# Fitting a Nanobody to an Acidic Face of VacJ

The target is VacJ from Halieaceae, possibly just one domain of it. The binder is a nanobody, a single antibody domain that reaches its target mainly through three loops, CDR1 to CDR3. Residues are numbered sequentially along each chain.

Target sequence: MLNRDLLIVRLKQPFVDWINDSDPYEDSRHTNLESANKDCAAFLIHDFASENIDDWLEQCYLTLFEEVLEQWYVDESLWPKDRDLKLFKAWCEIEMHGVIIDLVMDPLLDTDFEDI

Starting nanobody sequence: QVQLVESGGGLVQAGGSLRLSCAASRSSLGIYAMGWYRQAPGKQRELVADITRLGITNYADSVKGRFTIARDNAKNTAYLQMNSLKPEDTAVYYCNAAGIHKPEVGLWGQGTQVTVSS

The two are predicted to dock like this:
Amino acid sequence: MLNRDLLIVRLKQPFVDWINDSDPYEDSRHTNLESANKDCAAFLIHDFASENIDDWLEQCYLTLFEEVLEQWYVDESLWPKDRDLKLFKAWCEIEMHGVIIDLVMDPLLDTDFEDI
Amino acid sequence: QVQLVESGGGLVQAGGSLRLSCAASRSSLGIYAMGWYRQAPGKQRELVADITRLGITNYADSVKGRFTIARDNAKNTAYLQMNSLKPEDTAVYYCNAAGIHKPEVGLWGQGTQVTVSS
Repeated sequence: MLNRDLLIVRLKQPFVDWINDSDPYEDSRHTNLESANKDCAAFLIHDFASENIDDWLEQCYLTLFEEVLEQWYVDESLWPKDRDLKLFKAWCEIEMHGVIIDLVMDPLLDTDFEDI
Repeated sequence: QVQLVESGGGLVQAGGSLRLSCAASRSSLGIYAMGWYRQAPGKQRELVADITRLGITNYADSVKGRFTIARDNAKNTAYLQMNSLKPEDTAVYYCNAAGIHKPEVGLWGQGTQVTVSS
């Protein structure tokens, strides 16, 4: 068992509305809850964070929020301005999963830090 | 706000080479693709090349075999090596960085001029 828990961020309707409202191309303004949540962002967090998830979220929600916003629009001028915890909870829901099984024998690699 | 800083443009003779760089101001897991577009006067902006975080490349037909895109994820930088330059390659070259879910709605750099003299 890994010493990590899995946190999944699911998008609520206000986030989906923002995705469509921010899209400059009318033909691509068809995102809905189902399509938006087909490939949710997943985060490995310390397993001790799950014991006090509300306290952890108070400290870390902005990192989660900004990551998922950026996966949709890198241009931060499109992001909501007042990104507090109340807004995060209105736009997103978190799922916690404690059973994570790595079926690969090799260590995890972060491709953002490997030589090209 | 992530910012994209382009460099390496300039004036070069036909047949010459240039290397463009585009550095993102911070590391971001949300930036999935980086690429280069160009716009000549009176023409639409067109894709030149892009590369995903995983190294998957795509090239416009007009530059295949002459241009090579590479990405250094540790430096958050994309490079465009331009060889065998032709006068028709003259344009402002723009870096673009896009998230995984809206690759067509990216953040643009300020542009760098490439001028190829005959």

Everything below is computed, not measured: both the structures and the effect of each substitution come from a structure prediction model, the effects being inferred from how it scored the interface. Whether any of these nanobodies binds in reality is unknown.

In the starting model, the nanobody sits on a target surface rich in acidic side chains. In CDR1, R26 forms salt bridges with the target's E70 and E76, and S28 hydrogen-bonds to E70. In CDR2, R53 pairs with D112. CDR3 does much of the rest: I100 and H101 lie along Q71, K102 forms a salt bridge with D23, and V105 and L107 pack against P24, Y25, Y73, V74 and D75. The framework residue Q1 holds on to E76.

Each candidate was built on the current lead, which changed only when a candidate was predicted to do better.

## I100D

I100, in CDR3, packed on the target's Q71 and shared a backbone-to-backbone hydrogen bond with it. The substitution swaps a greasy side chain for a negatively charged one.

I100D is expected to weaken binding, so the starting design stayed the lead. The backbone bond survived, but the packing on Q71 was gone. Y32 picked up contacts with E70 and V74, while I31 and N73 lost theirs. A likely reason is that an added negative charge suits this acidic surface poorly.

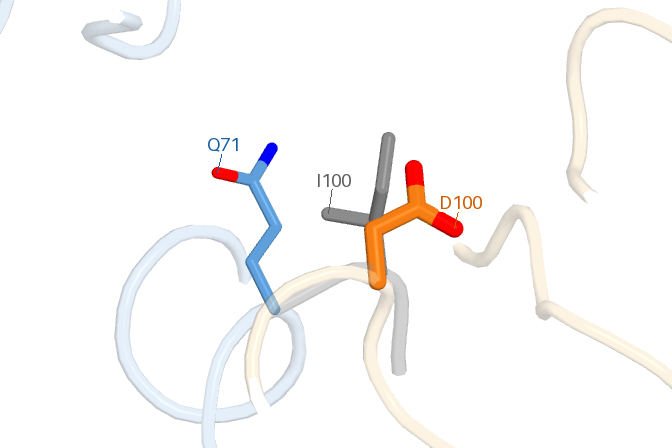
I100D beside the target's Q71, with the old side chain in gray, the new one in orange and the target in blue. Only one of the repeated predictions is pictured each time, with dashes for its possible hydrogen bonds; only those that persist from model to model count as bonds in the text.

## L29F

L29, in CDR1, made only marginal contact with the target's E67. Phenylalanine is larger and aromatic.

According to the prediction, the L29F variant binds the target better than the starting design, and it became the current lead. Yet F29 itself has no lasting contact. Y32 nearby now hydrogen-bonds to E70 and packs on E70 and V74, but the same contacts appeared in the weaker I100D candidate. The contacts therefore don't explain the gain.

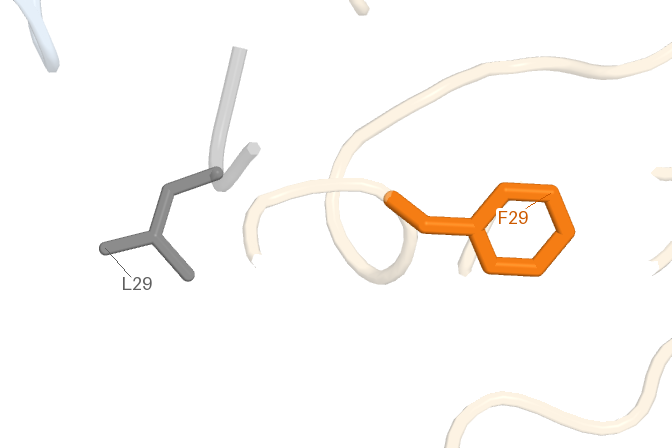
L29F in CDR1, where no target residue is close enough to be drawn.

## A33R + H101K + V105G

A33, in CDR1, had no steady contact. In CDR3, H101 packed on Q71 and W72 and bonded to Q71 through its backbone, while V105 nestled against P24, Y25 and Y73.

Next to the current lead, this triple variant is predicted to bind the target far worse, and it was dropped. K101 did gain a salt bridge with D39 and a hydrogen bond to that residue's backbone. G105, however, touched nothing steadily, E104 lost Y25, L107 lost V74, and R33 found no partner. With three changes at once, none can be singled out.

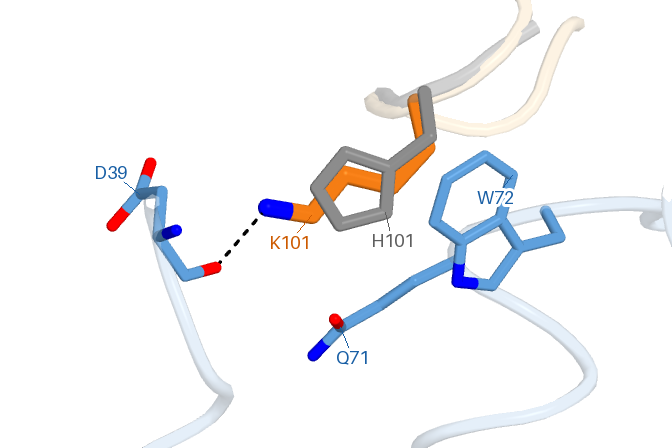
H101K beside the target's D39, Q71 and W72.

## Y32N + G55D + L107F

Y32, in CDR1, hydrogen-bonded to E70 and packed on E70 and V74. G55, in CDR2, had no steady contact. L107, in CDR3, packed on V74 and D75.

Once Y32N + G55D + L107F is introduced, the predicted interaction weakens dramatically, and the lead was unchanged. F107 kept its predecessor's contacts and D55 made none, but N32 only grazed E70. Asparagine may simply be too small to replace tyrosine there, though the three changes were not separated.

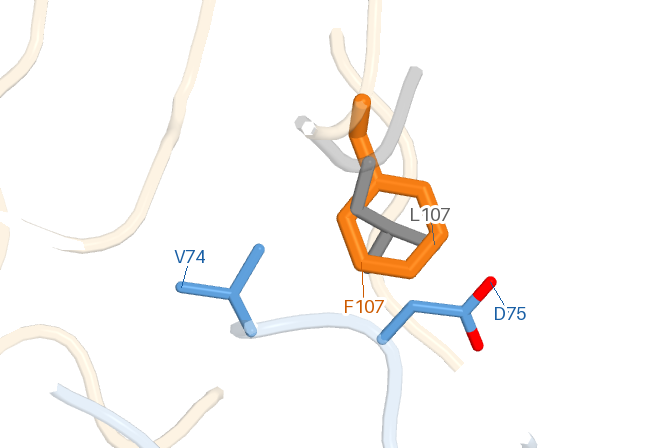
L107F beside the target's V74 and D75.

## F29S + H101K + V105G

This candidate again paired H101K with V105G, this time with F29S in CDR1 and A33 untouched. F29 had no steady contact; H101 and V105 had the contacts described earlier.

With all three in place, the target is predicted to be engaged better than by the current lead, and this became the new lead. The nanobody shifted on the surface. S29 now hydrogen-bonds to E67, K101 reaches the backbone of D39 while packing on Q71 and W72, and G105 shares a backbone-to-backbone bond with V74. Q1 and V2 gained packing on D75 and V74, while Y32 let go. Lysine's positive charge plausibly suits the acidic surroundings, but the credit belongs to the set: the same CDR3 pair fared badly alongside A33R.

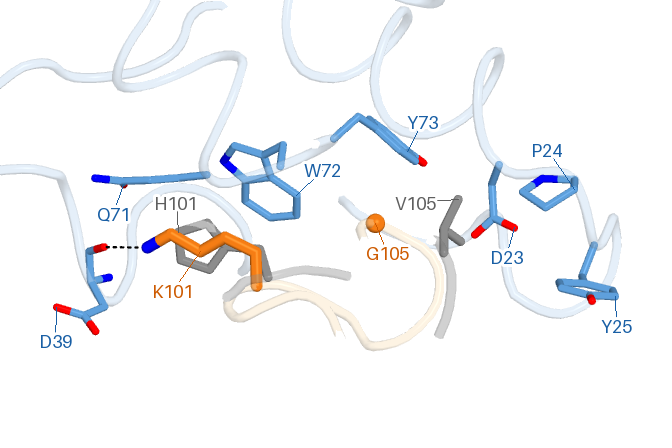
H101K and V105G beside the target's D39, Q71, W72, P24 and Y25.

## G105S + G106K + L107P

All three sit in CDR3. G105 held its backbone bond to V74, G106 skimmed V74, and L107 packed on V74 and D75.

Binding to the target under this combination is predicted to be severely impaired, so the lead held. The model did not settle on a placement it could trust, leaving no new contacts to interpret. Proline's rigidity may disturb the loop, but the changes cannot be told apart.

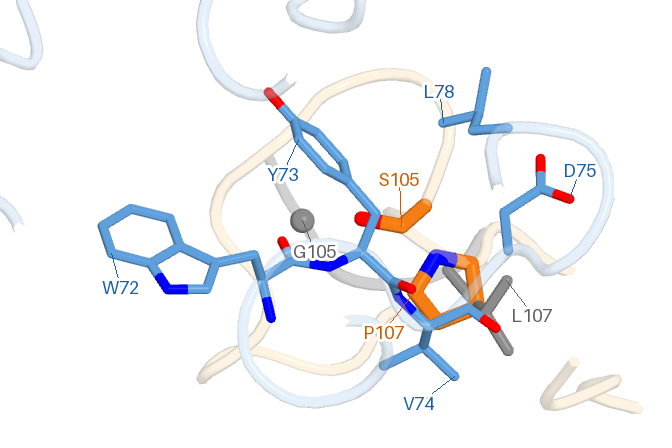
G105S and L107P near the target's W72, Y73, V74 and D75.

## S28R

S28, in CDR1, hydrogen-bonded to the target's E70. Arginine is much longer and positively charged.

S28R is expected to weaken binding greatly, and it was not carried forward. On paper it looks attractive: R28 forms salt bridges with E66 and E76, and S27 and S29 both bond to E70. But Q1 lost D75 and G105 lost its bond to V74. Perhaps the bulky side chain cost more in fit than its charge gained.

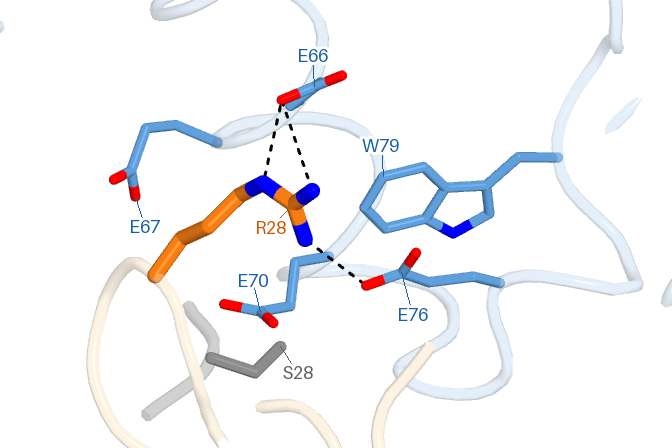
S28R among the target's E66, E70 and E76.

## K102I

K102, in CDR3, formed a salt bridge with the target's D23 and packed on W72. Isoleucine is greasy and uncharged.

According to the prediction, the K102I variant binds the target far worse than the current lead, which remained in place. No reliable pose emerged. The likely reason is the lost positive charge, since isoleucine cannot pair with D23.

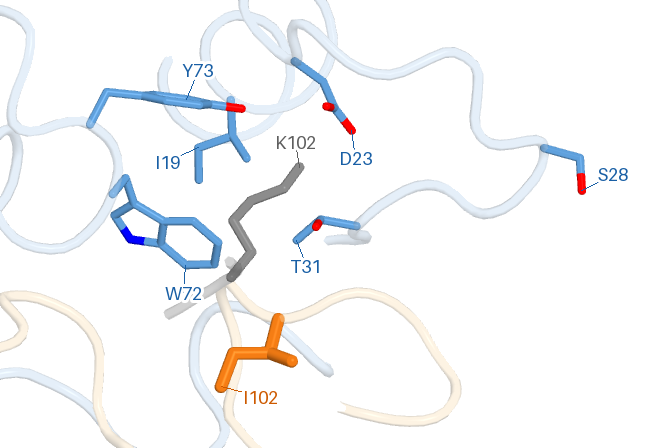
K102I near the target's D23, W72 and Y73.

## G105A

This substitution adds a single methyl group to G105, the CDR3 residue whose backbone bonded to V74.

Next to the current lead, the G105A variant is predicted to bind the target far worse, and the glycine stayed. A105 packed on P24 instead and lost the bond to V74. I100 and K101 gained backbone bonds to Q71, and K102 reached the backbone of S28, without rescuing the prediction. In this pose, even a small side chain may be too much.

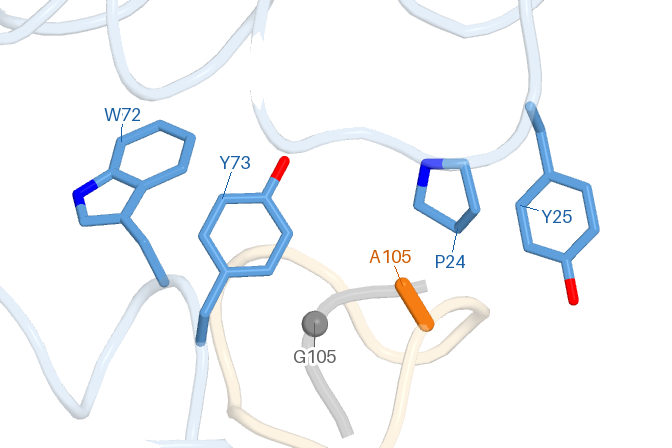
G105A near the target's P24, Y25, W72 and Y73.

## K101Y

K101, in CDR3, hydrogen-bonded to the backbone of the target's D39 and packed on Q71 and W72. Tyrosine is aromatic and lacks the charge.

Once K101Y is introduced, the predicted interaction weakens drastically, so lysine was retained. The model gave no dependable arrangement for the tyrosine. Losing a positive charge close to D39 is a plausible cause.

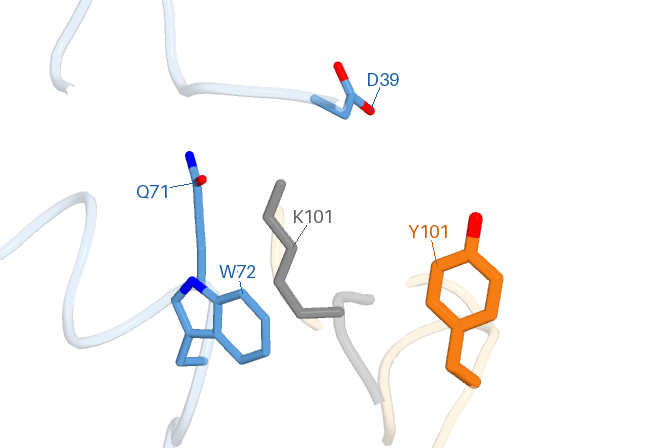
K101Y beside the target's D39, Q71 and W72.

## S29L + A33R + G105V

S29 hydrogen-bonded to E67, A33 had no steady contact, and G105 bonded to V74 through its backbone. S29L and G105V restore the residues of the starting design.

With these changes in place, the target is predicted to be engaged far worse than by the current lead, which carried on. The pose moved. V105 recovered its packing on P24, Y25 and Y73, but the bond to V74 vanished and L29 barely met E67. Trading a polar serine for leucine may have hurt, though nothing here isolates it.

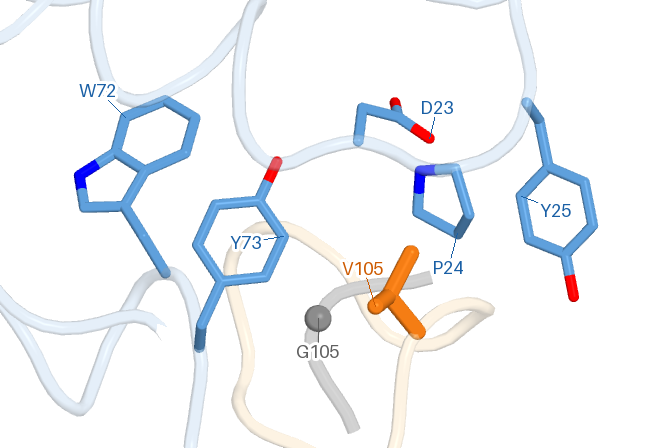
G105V beside the target's P24, Y25 and Y73.

## E104D

E104, in CDR3, packed on the target's Y25 while its negative charge sat uncomfortably near D23. Aspartate is one carbon shorter, with the same charge.

Binding to the target under E104D is predicted to be preserved, about level with the current lead, which kept its glutamate. D104 has the same packing and the same awkward neighbor, consistent with so conservative a swap.

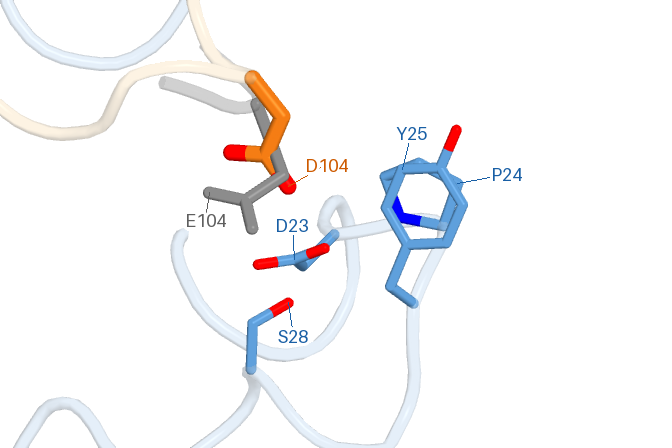
E104D near the target's D23 and Y25.

## R26K + S27M + K102W

In CDR1, R26 formed salt bridges with E70 and E76, while S27 had no steady contact. In CDR3, K102 paired with D23 and packed on W72.

The combination is expected to weaken binding heavily, and the lead was untouched. The model could not place it convincingly. Tryptophan, like isoleucine before it, cannot offer D23 a positive charge, but the other two changes may also contribute.

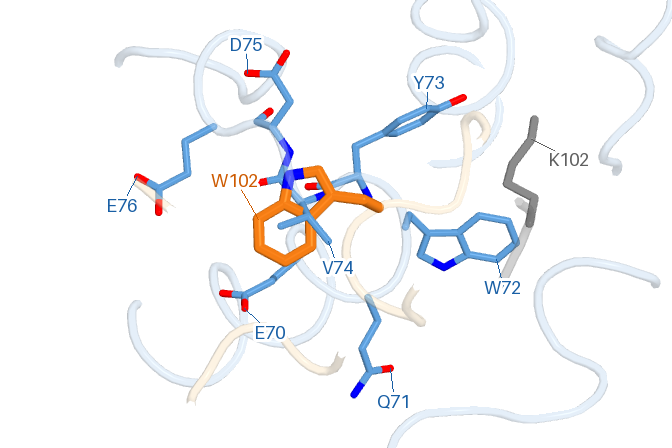
K102W near the target's W72, Y73 and V74.

## R53W + K101N + G106I

In this pose R53, in CDR2, only brushed I116. K101 bonded to the backbone of D39 and packed on Q71 and W72, and G106 lay at the edge of V74.

According to the prediction, this variant binds the target far worse than the current lead, so none of it was kept. The modelled placement was untrustworthy. Asparagine is shorter than lysine and uncharged, which may be part of the reason.

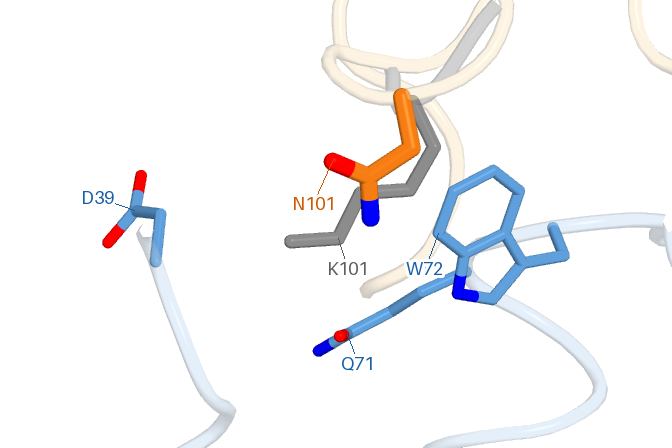
K101N beside the target's D39, Q71 and W72.

## G30F + I31R + G106P

G30 and I31, in CDR1, were only in glancing contact with the target, G30 near E70, Q71 and V74 and I31 near V74. G106, in CDR3, also skirted V74.

Next to the current lead, this variant is predicted to bind the target far worse, and it went no further. Its pose was too uncertain to interpret. Two larger side chains and a rigid proline may crowd the fit, but which matters is unknown.

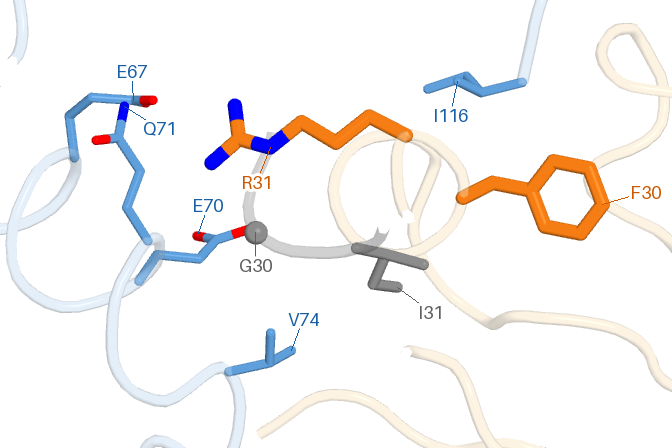
G30F and I31R near the target's E67, E70, Q71 and V74.

## S29R + G30Y + K101Y

S29 bonded to E67, G30 sat lightly against E70, Q71 and V74, and K101 held the backbone of D39 and packed on Q71 and W72.

Once these three are introduced, the predicted interaction weakens profoundly, leaving the lead as it was. The contacts alone would suggest otherwise: R29 forms salt bridges with E67 and D112, Y30 bonds to E67, and Y101 keeps the contacts of K101. Only I100's packing on Q71 disappeared. The contact picture does not account for the size of the loss.

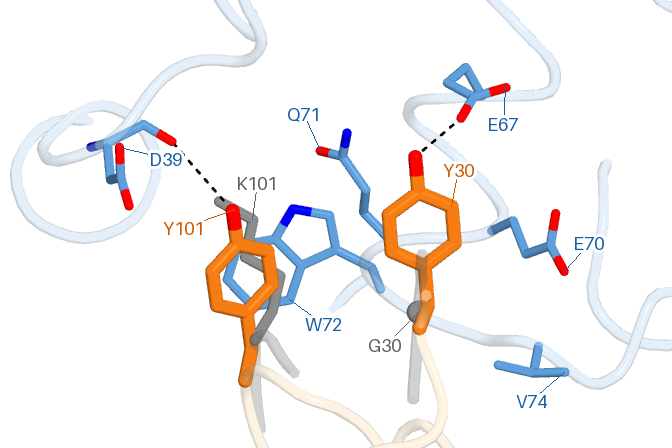
K101Y and G30Y near the target's D39, E67, E70 and Q71.

## E104W + G105M + G106W

E104 packed on Y25 close to D23, G105 bonded to V74 through its backbone, and G106 lay near V74.

With this trio in place, the target is predicted to be engaged far worse than by the current lead, which stood. No credible pose resulted. Three bulky side chains in a row may be more than this tight stretch can hold.

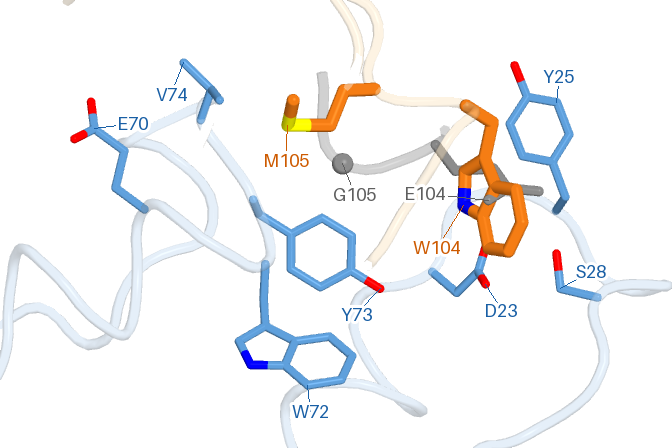
E104W and G105M near the target's D23, Y25, Y73 and V74.

## I31K + I100L + G105L

I31 lightly touched V74, I100 packed on Q71, and G105 kept its backbone bond to V74.

Binding to the target under this combination is predicted to be badly impaired, and it was set aside. Again the model had no firm pose. Added bulk at G105 is a reasonable suspect, given what alanine did there, but it was not tested alone here.

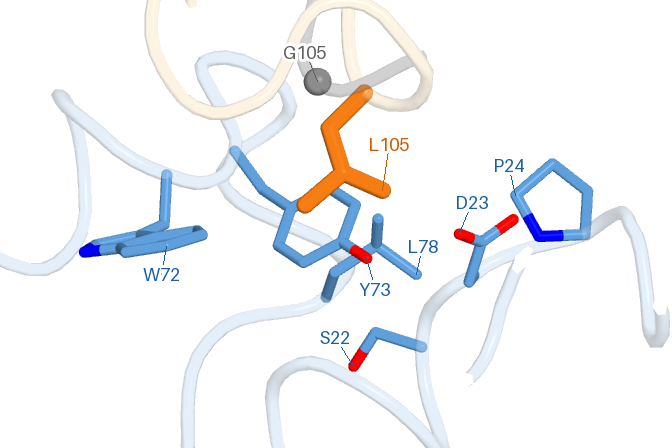
G105L near the target's P24, W72 and Y73.

## The final design

The best design overall is the F29S + H101K + V105G candidate. It differs from the start by L29S, H101K and V105G, and is predicted to bind far better, with a confidently modelled interface.

Final nanobody sequence: QVQLVESGGGLVQAGGSLRLSCAASRSSSGIYAMGWYRQAPGKQRELVADITRLGITNYADSVKGRFTIARDNAKNTAYLQMNSLKPEDTAVYYCNAAGIKKPEGGLWGQGTQVTVSS

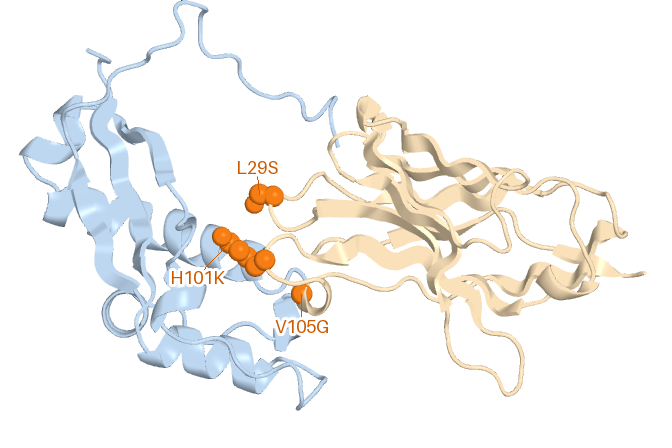
The whole final complex, with the target in pale blue, the binder in pale orange and the changed side chains as orange spheres.

## What this target wants from a binder

The predictions favor positive charge in the middle of CDR3. K102, opposite the target's D23, and K101, near D39, each failed badly when replaced singly by an uncharged residue. In CDR1, R26 faces E70 and E76 and looks worth keeping, though it was changed only in company.

Charge is not enough by itself. S28R gained salt bridges and still did far worse, so a small polar residue is favored at 28. Serine at 29 belongs to the best design, but its own contribution was never isolated.

At 105, the predictions favor glycine in the final pose: alanine alone was costly, and every larger residue tried there, always in company, also fared far worse. Changes at neighboring G106 fared no better, again never alone. At 100, a greasy side chain against Q71 is favored over an acidic one. Position 104 tolerates either acid, while L107, packed on V74 and D75, is a sensible residue to leave alone.

What to avoid, then, is new negative charge at 100, lost positive charge at 101 or 102, and bulk at 28 or 105. Counting contacts is also a poor guide, since several candidates gained them and were still predicted to bind far worse.